The target was a glutaredoxin family protein from a Gammaproteobacteria bacterium.

Target sequence: MASFWFSSLNKLILLTGKDCPLCDKAKSLFAEIDIGQLKLEELDIYSKRLYLDKYWDKIPVVLLQEKELCWPFESKDILEILDRNIKEI

Starting binder sequence: GNLSHLSPRERRQAREILEARKVQAAMVLPFDKRELPELKAEIARLKAQVAAAGSPETRRELREAQAMYPYIQRLYRELTVRLARMKAQ

In silico complex, binder last:
Amino acid sequence: MASFWFSSLNKLILLTGKDCPLCDKAKSLFAEIDIGQLKLEELDIYSKRLYLDKYWDKIPVVLLQEKELCWPFESKDILEILDRNIKEI
Amino acid sequence: GNLSHLSPRERRQAREILEARKVQAAMVLPFDKRELPELKAEIARLKAQVAAAGSPETRRELREAQAMYPYIQRLYRELTVRLARMKAQ
């Protein structure tokens, strides 16, 4: 559905879960960077079975449109996907 | 795995990821364990409905639920083995 995809254009999604020290580190990385006009949304993978099955051993994961950035990553990797997304819009 | 080719920073990161995955696996196991009895109860309900009425829709729902049970059961067993291996490292 094209309309759902467009509703995600301004969202930066961080997939997280309970008791996830790596997720805490990812959140700290976002405190170091300027995400501009994007909205950071944290999603708990335990809220949906599909997310759990796909991501339980990959969180934290950053999603931006069709891009997927899985741990490990640093602030520079986040900025890179943000920079590419801005240029493509 | 073989860590001799990794930098000290890369080795620390690999250990950190391994420990985090142990925690995440331990969180997923109870979720799968609880879901199996619920799905078994649903299968029993659907079997009774098929025996009483036997509609094509109810038969399809039963087949789908029956297919899901061994899938989740396999995931639970595989994750149990994986967690045991991670703890032994």
């Amino acid at each position: 559905m094209a309309s759902f995809w467009f509703s995600s254009l301004n969202k930066l999604i961080l997939l997280t879960g309970k008791d996830c020290p790596l997720c805490d580190k990812a959140k700290s990385l976002f405190a170091e960077i300027d995400i501009g006009q994007l909205k950071l949304e944290e999603l708990d993978i335990y809220s949906k079975r599909l997310y759990l099955d796909k991501y339980w051993d990959k969180i934290p994961v950053v999603l931006l449109q069709e891009k997927e950035l899985c741990w490990p990553f640093e602030s520079k990797d986040i900025l890179e996907i943000l920079d590419r997304n801005i240029k493509e819009i | 795995g073989n860590l001799s080719h990794l930098s000290p920073r890369e080795r620390r990161q690999a250990r950190e990821i391994l420990e985090a995955r142990k925690v995440q696996a331990a969180m997923v196991l109870p979720f799968d364990k609880r879901e199996l009895p619920e799905l078994k109860a649903e299968i029993a309900r659907l079997k009774a409905q098929v025996a009483a009425a036997g509609s094509p829709e109810t038969r399809r729902e039963l087949r789908e639920a029956q297919a899901m049970y061994p899938y989740i059961q396999r995931l639970y067993r595989e994750l149990t083995v994986r967690l045991a291996r991670m703890k032994a490292q």

All structures and binding outcomes described here came from predicted complexes and their scoring, not from measurement.

The first design carried F31R, in the binder's first helix, and was about level with the starting sequence by the score. The starting binder had no reliable placement on the target, so the old contacts were unknown. The new Arg31 lay against target Tyr46 and hydrogen-bonded to its backbone, but it also came close to target Arg49, where repulsion may have offset any gain. The starting sequence remained the working design.

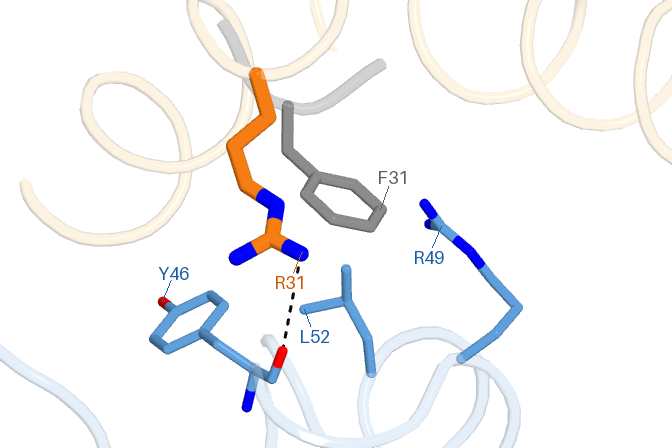
F31R near target Tyr46, Arg49 and Leu52, with the old side chain gray, the new one orange and target residues blue. Only one of the repeated predictions is pictured each time, with dashes for its possible hydrogen bonds; some don't hold up in repeat predictions, and the text doesn't count them.

R21K, also in the first helix, underperformed in silico and was dropped. Lysine keeps the charge of arginine while offering fewer hydrogen-bond donors, but neither complex was modelled with enough certainty for contacts to explain the difference.

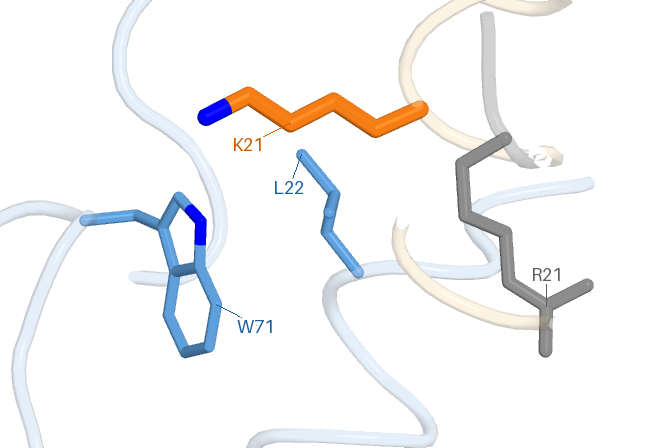
R21K with target Leu22 and Trp71, the old binder laid onto the new pose.

With M27R/A88R, one replacement in each helix, the binder was predicted to bind far more tightly. It now took up a well-defined position, in which its Arg27 rested against the target's loop residues Lys18 and Asp19 and formed a salt bridge with the aspartate. Binder Arg88 made no persistent contact. The new charge pair was the likelier source of the gain, although the replacements were not tested separately. Both entered the working design.

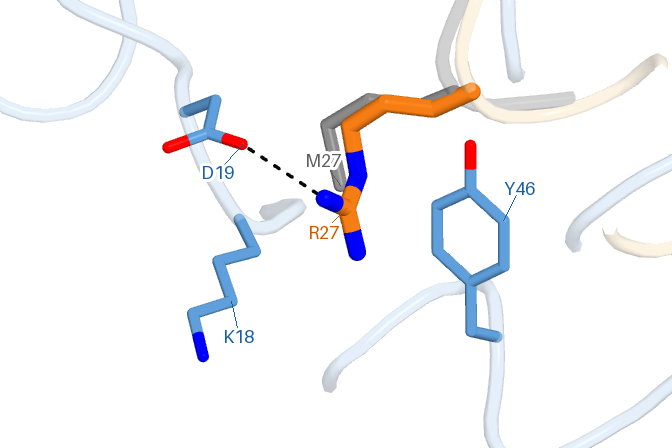
M27R beside target Lys18, Asp19 and Tyr46.

I17F/R27Q, in the first helix, was expected to give a much weaker binder and was set aside. Binder Ile17 had nestled against target Trp71 and Pro72, and Arg27 had paired with target Asp19, whereas the variant could not be placed reliably. Glutamine cannot supply the charge for that salt bridge, and phenylalanine may have been too bulky for the isoleucine's site. Either could have been responsible.

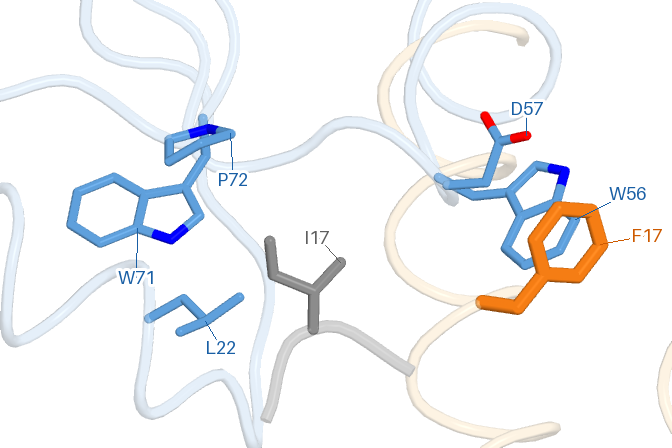
I17F with target Leu22, Trp56, Asp57, Trp71 and Pro72, the variant laid onto the earlier design's pose.

The next design, F31E, was far inferior by the score. In the working design, Phe31 lay against Tyr46 and Leu52 on a helical part of the target; with glutamate there, no clear binding mode emerged. Although target Arg49 offered an opposite charge nearby, a carboxylate was probably a poor substitute for a ring covering this largely nonpolar patch. Phe31 was retained.

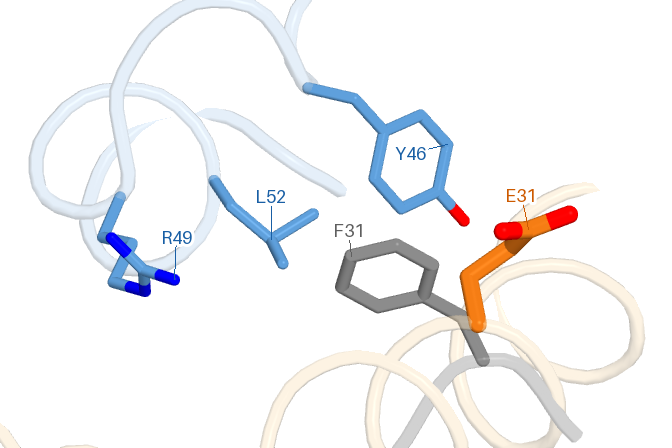
F31E near target Tyr46, Arg49 and Leu52.

T58S, in the second helix, left predicted binding essentially unchanged and was not adopted. Neither threonine nor serine made lasting contact with the target. Elsewhere, a salt bridge between binder Arg9 and target Glu74 disappeared, which suggested that this pair contributed little.

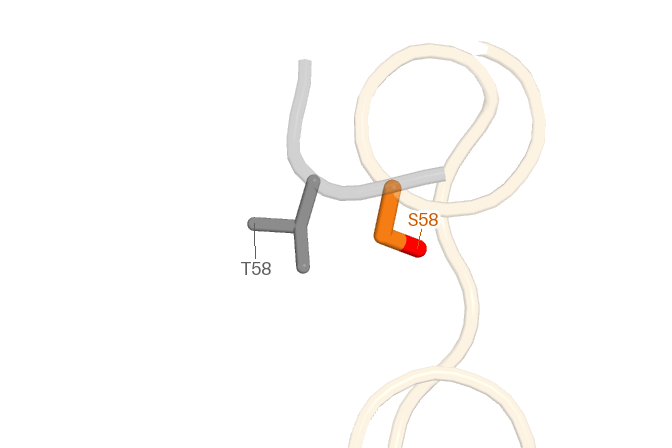
T58S, with no target residue close enough to be drawn.

A design bearing L75I, in the second helix, was predicted to bind more weakly. Both side chains only grazed target Arg49 and Asp53, so the local contacts did not account for the result. In the binder's first helix, however, Gln24 lost its hydrogen bond to target Tyr46, and Val28 lost contact with the same residue. Isoleucine branches closer to the backbone and may have shifted how the helices sat together. Leu75 stayed.

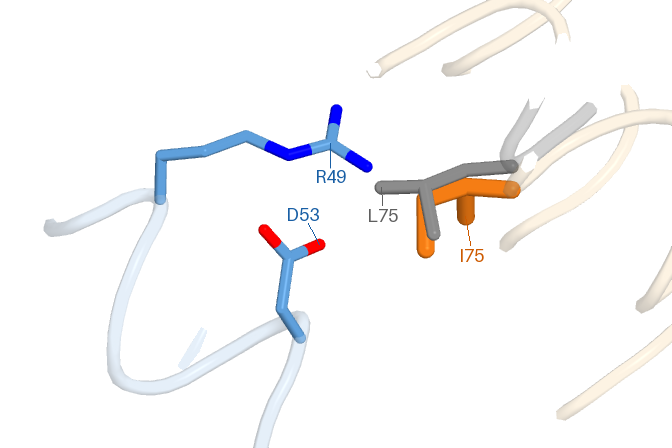
L75I near target Arg49 and Asp53.

R9H/Q24N, in the first helix, underperformed greatly in silico and was discarded. Binder Arg9 had paired with target Glu74, while Gln24 had hydrogen-bonded to target Tyr46 and the backbone of Lys18 and Asp19, and had leaned on target Ile59. The variant had no dependable placement. Because the Arg9 bridge had already vanished once at no evident cost, shortening residue 24 was the more plausible cause, though this pair of replacements could not establish it.

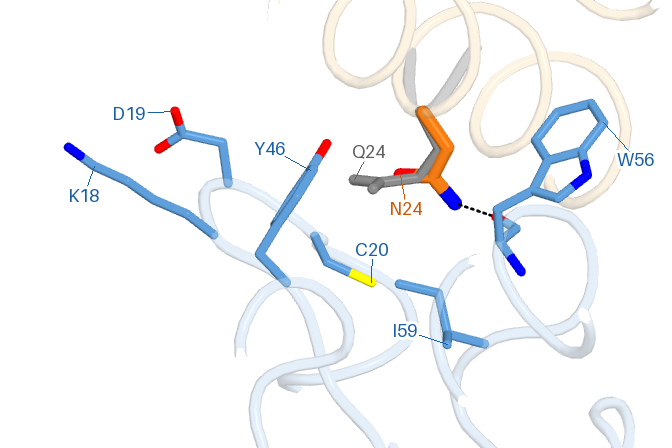
Q24N among target Lys18, Asp19, Cys20, Tyr46, Trp56 and Ile59.

E16M/L75Q, which altered both helices, performed about as well in silico as the working design and was not carried forward. Binder Glu16 had touched target Leu22 and formed a salt bridge with Lys25, whereas methionine merely brushed that lysine. Binder Gln75, like the leucine before it, stayed at the fringe of target Arg49 and Asp53. The Lys25 bridge thus appeared dispensable, unless one replacement had compensated for the other.

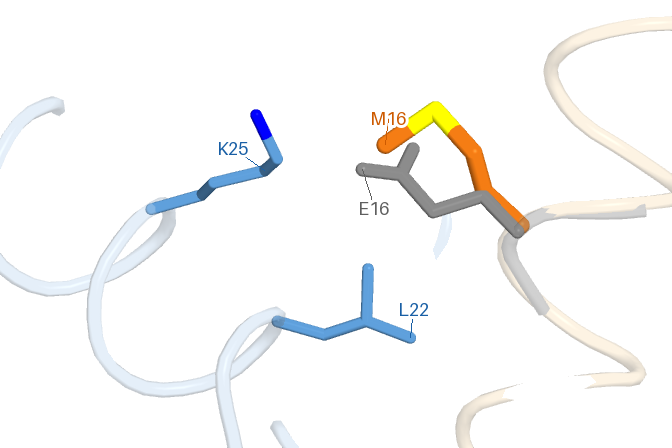
E16M beside target Leu22 and Lys25.

For R21M/Q24Y, in the middle of the first helix, the prediction was much weaker binding. Binder Arg21 had lain along a target loop, hydrogen-bonding to the backbone of Asp57, Lys58 and Ile59, and Gln24 had bonded to target Lys18, Asp19 and Tyr46. The variant found no convincing position and was rejected. A methionine side chain cannot donate such bonds, and tyrosine may not have fitted the glutamine's space, but their separate effects were unresolved.

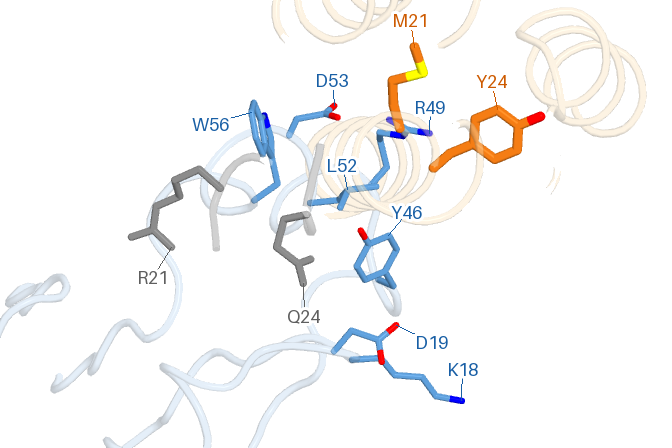
R21M/Q24Y with target Lys18, Asp19, Tyr46, Arg49, Leu52, Asp53 and Trp56, the variant laid onto the earlier design's pose.

Y71H, in the second helix, outperformed the working design in silico. Binder Tyr71 had both hydrogen-bonded to target Asp53 and pressed against it; histidine kept the bond without the packing. The smaller ring may have met the carboxylate with less crowding, although no added contact explained the gain. The bridge from binder Arg9 to target Glu74 was again lost. His71 became part of the working design.

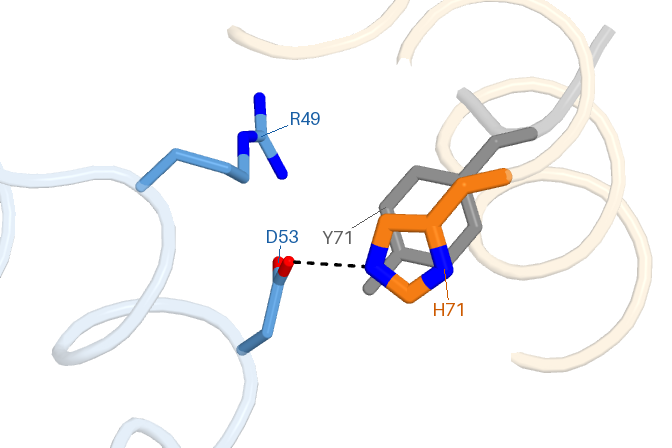
Y71H near target Arg49 and Asp53.

On this background, R27F was far inferior by the score. Binder Arg27 had held target Asp19 through packing and a salt bridge, and with phenylalanine the arrangement of the complex became uncertain. Methionine, glutamine and phenylalanine at this position had now all appeared in poorly defined complexes, consistent with a need for positive charge facing the aspartate. Arg27 was kept.

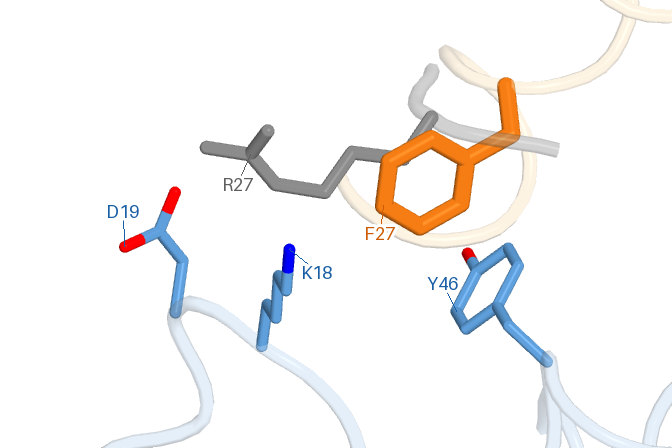
R27F with target Lys18, Asp19 and Tyr46, the variant laid onto the earlier design's pose.

Made alone, Q24N was expected to yield a far weaker binder. In the working design, Gln24 linked the backbone of target Lys18 to Tyr46 through hydrogen bonds while resting on target Ile59. With asparagine, no trustworthy placement remained. The amide was the same but the side chain one methylene shorter, so reach was probably what mattered. This replacement, again discarded, could by itself have accounted for the result with R9H/Q24N.

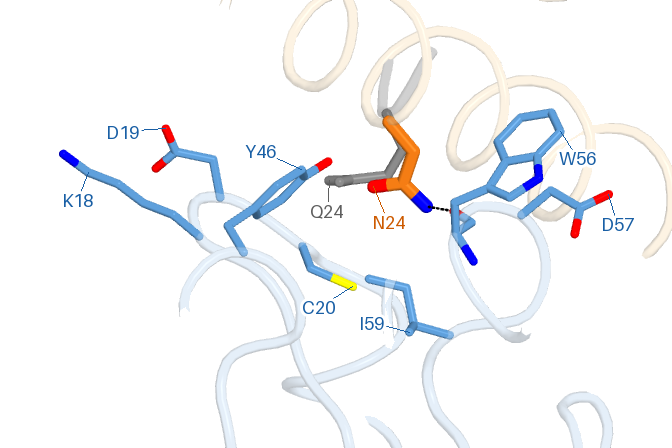
Q24N among target Lys18, Asp19, Cys20, Tyr46, Trp56, Asp57 and Ile59.

The first-helix pair E16V/E35T underperformed by a wide margin in silico and was not retained. Binder Glu16 and Glu35 had formed salt bridges with target Lys25 and Arg49, respectively, and the variant could not be positioned with confidence. The earlier tolerance of Met16 pointed toward Glu35 as the greater loss. However, valine and threonine are both β-branched and less suited to a helix, so neither replacement could be singled out.

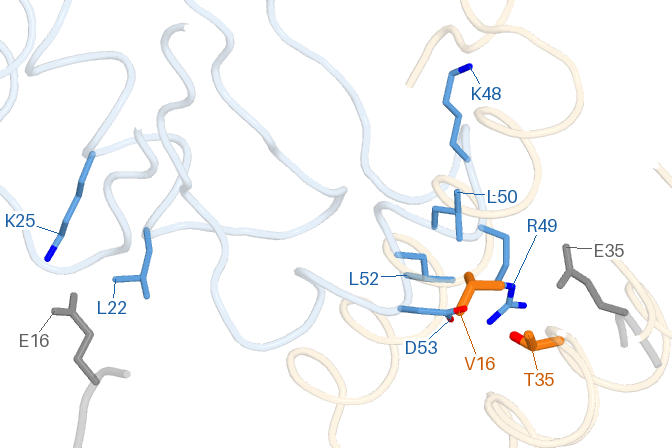
E16V/E35T with target residues including Leu22, Lys25 and Arg49, the variant laid onto the earlier design's pose.

P37V, in the first helix, was superior by the score and joined the working design. Neither proline nor valine had a sustained contact with the target, but binder Val28 gained one with target Leu52. Proline constrains the backbone and lacks the amide hydrogen used in helical bonding, so its removal may have let the helix settle more favorably against the target.

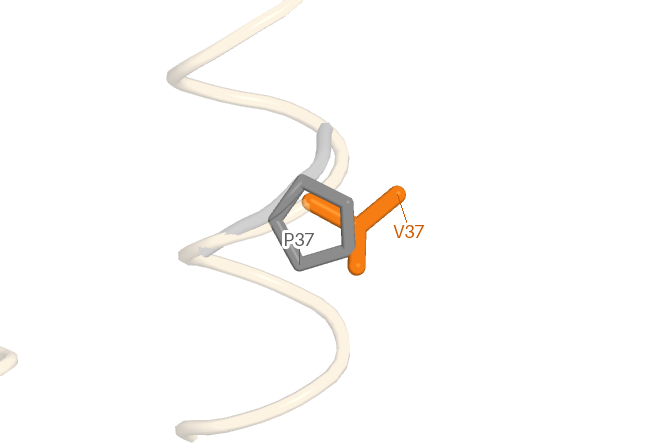
P37V, with no target residue near enough to be shown.

With V23R, in the first helix, the design was predicted to bind about as tightly as before. Binder Val23 had scarcely reached target Asp19, whereas arginine formed a salt bridge with it and lay against target Pro21. Binder Gln24 also gained packing with target Tyr46 and Trp56. These additions brought no clear benefit, perhaps because binder Arg27 already engaged the same aspartate, and the working design kept Val23.

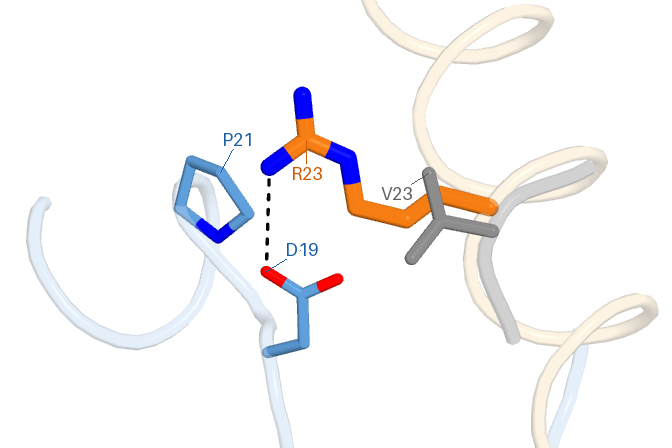
V23R beside target Asp19 and Pro21.

I72R, in the second helix, was expected to make a weaker binder. Binder Ile72 had rested against target Arg49. Arginine preserved that contact and added a salt bridge to target Asp53, but set two positive charges side by side. Binder His71 also lost its hydrogen bond to target Asp53, and binder Val28 and Met68 lost their contacts with target Leu52 and Arg49, respectively. Repulsion and these losses probably outweighed the new bridge, and Ile72 remained.

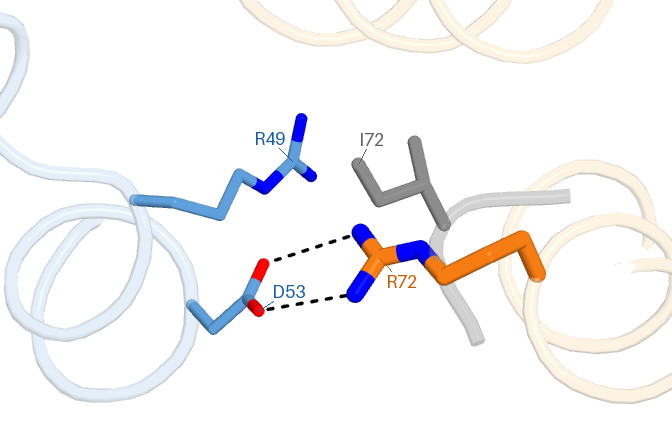
I72R near target Arg49 and Asp53.

The best design overall carried M27R/P37V/Y71H/A88R. It had a confidently modelled interface and was predicted to bind far more tightly than the starting binder.

Final binder sequence: GNLSHLSPRERRQAREILEARKVQAARVLPFDKRELVELKAEIARLKAQVAAAGSPETRRELREAQAMYPHIQRLYRELTVRLARMKRQ

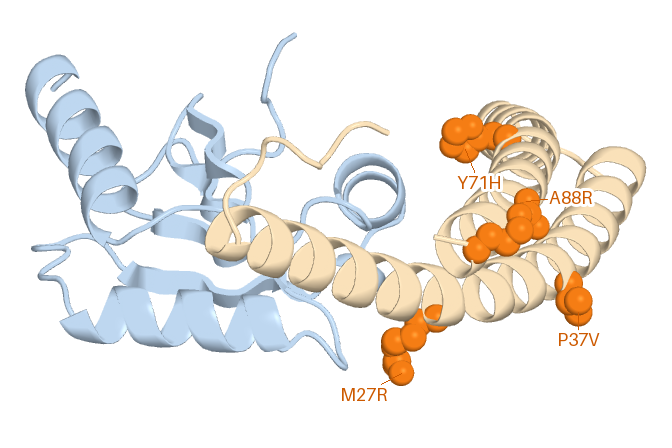
The whole final complex, with the target pale blue, the binder pale orange and the side chains that differ from the start as orange spheres.

The predictions favored a binder whose first helix presented long polar side chains to the target's loops. The clearest preferences were for arginine at 27, opposite target Asp19, and glutamine at 24, reaching both target Tyr46 and the Lys18 backbone. Arginine was also preferred at 21, where it bonded to the target backbone from Asp57 to Ile59. Nonpolar residues flanked these contacts: binder Phe31 and Val28 covered target Tyr46 and Leu52, and binder Ile17 met target Trp71 and Pro72. Binder Asp32 and Glu35 supplied negative charge to target Arg49, although neither was varied alone. On the second helix, the models favored histidine at 71 for target Asp53, isoleucine at 72 and leucine over isoleucine at 75, while the untested Leu79 and Arg82 lay over target Trp56. Away from the interface, valine was preferred to proline at binder position 37.

The predictions argued against shortening binder Gln24, removing the charge at 27, putting a carboxylate at 31 or placing a positive charge at 72 beside target Arg49. They also gave no net reward to designs that added a salt bridge to a target aspartate that already had a partner.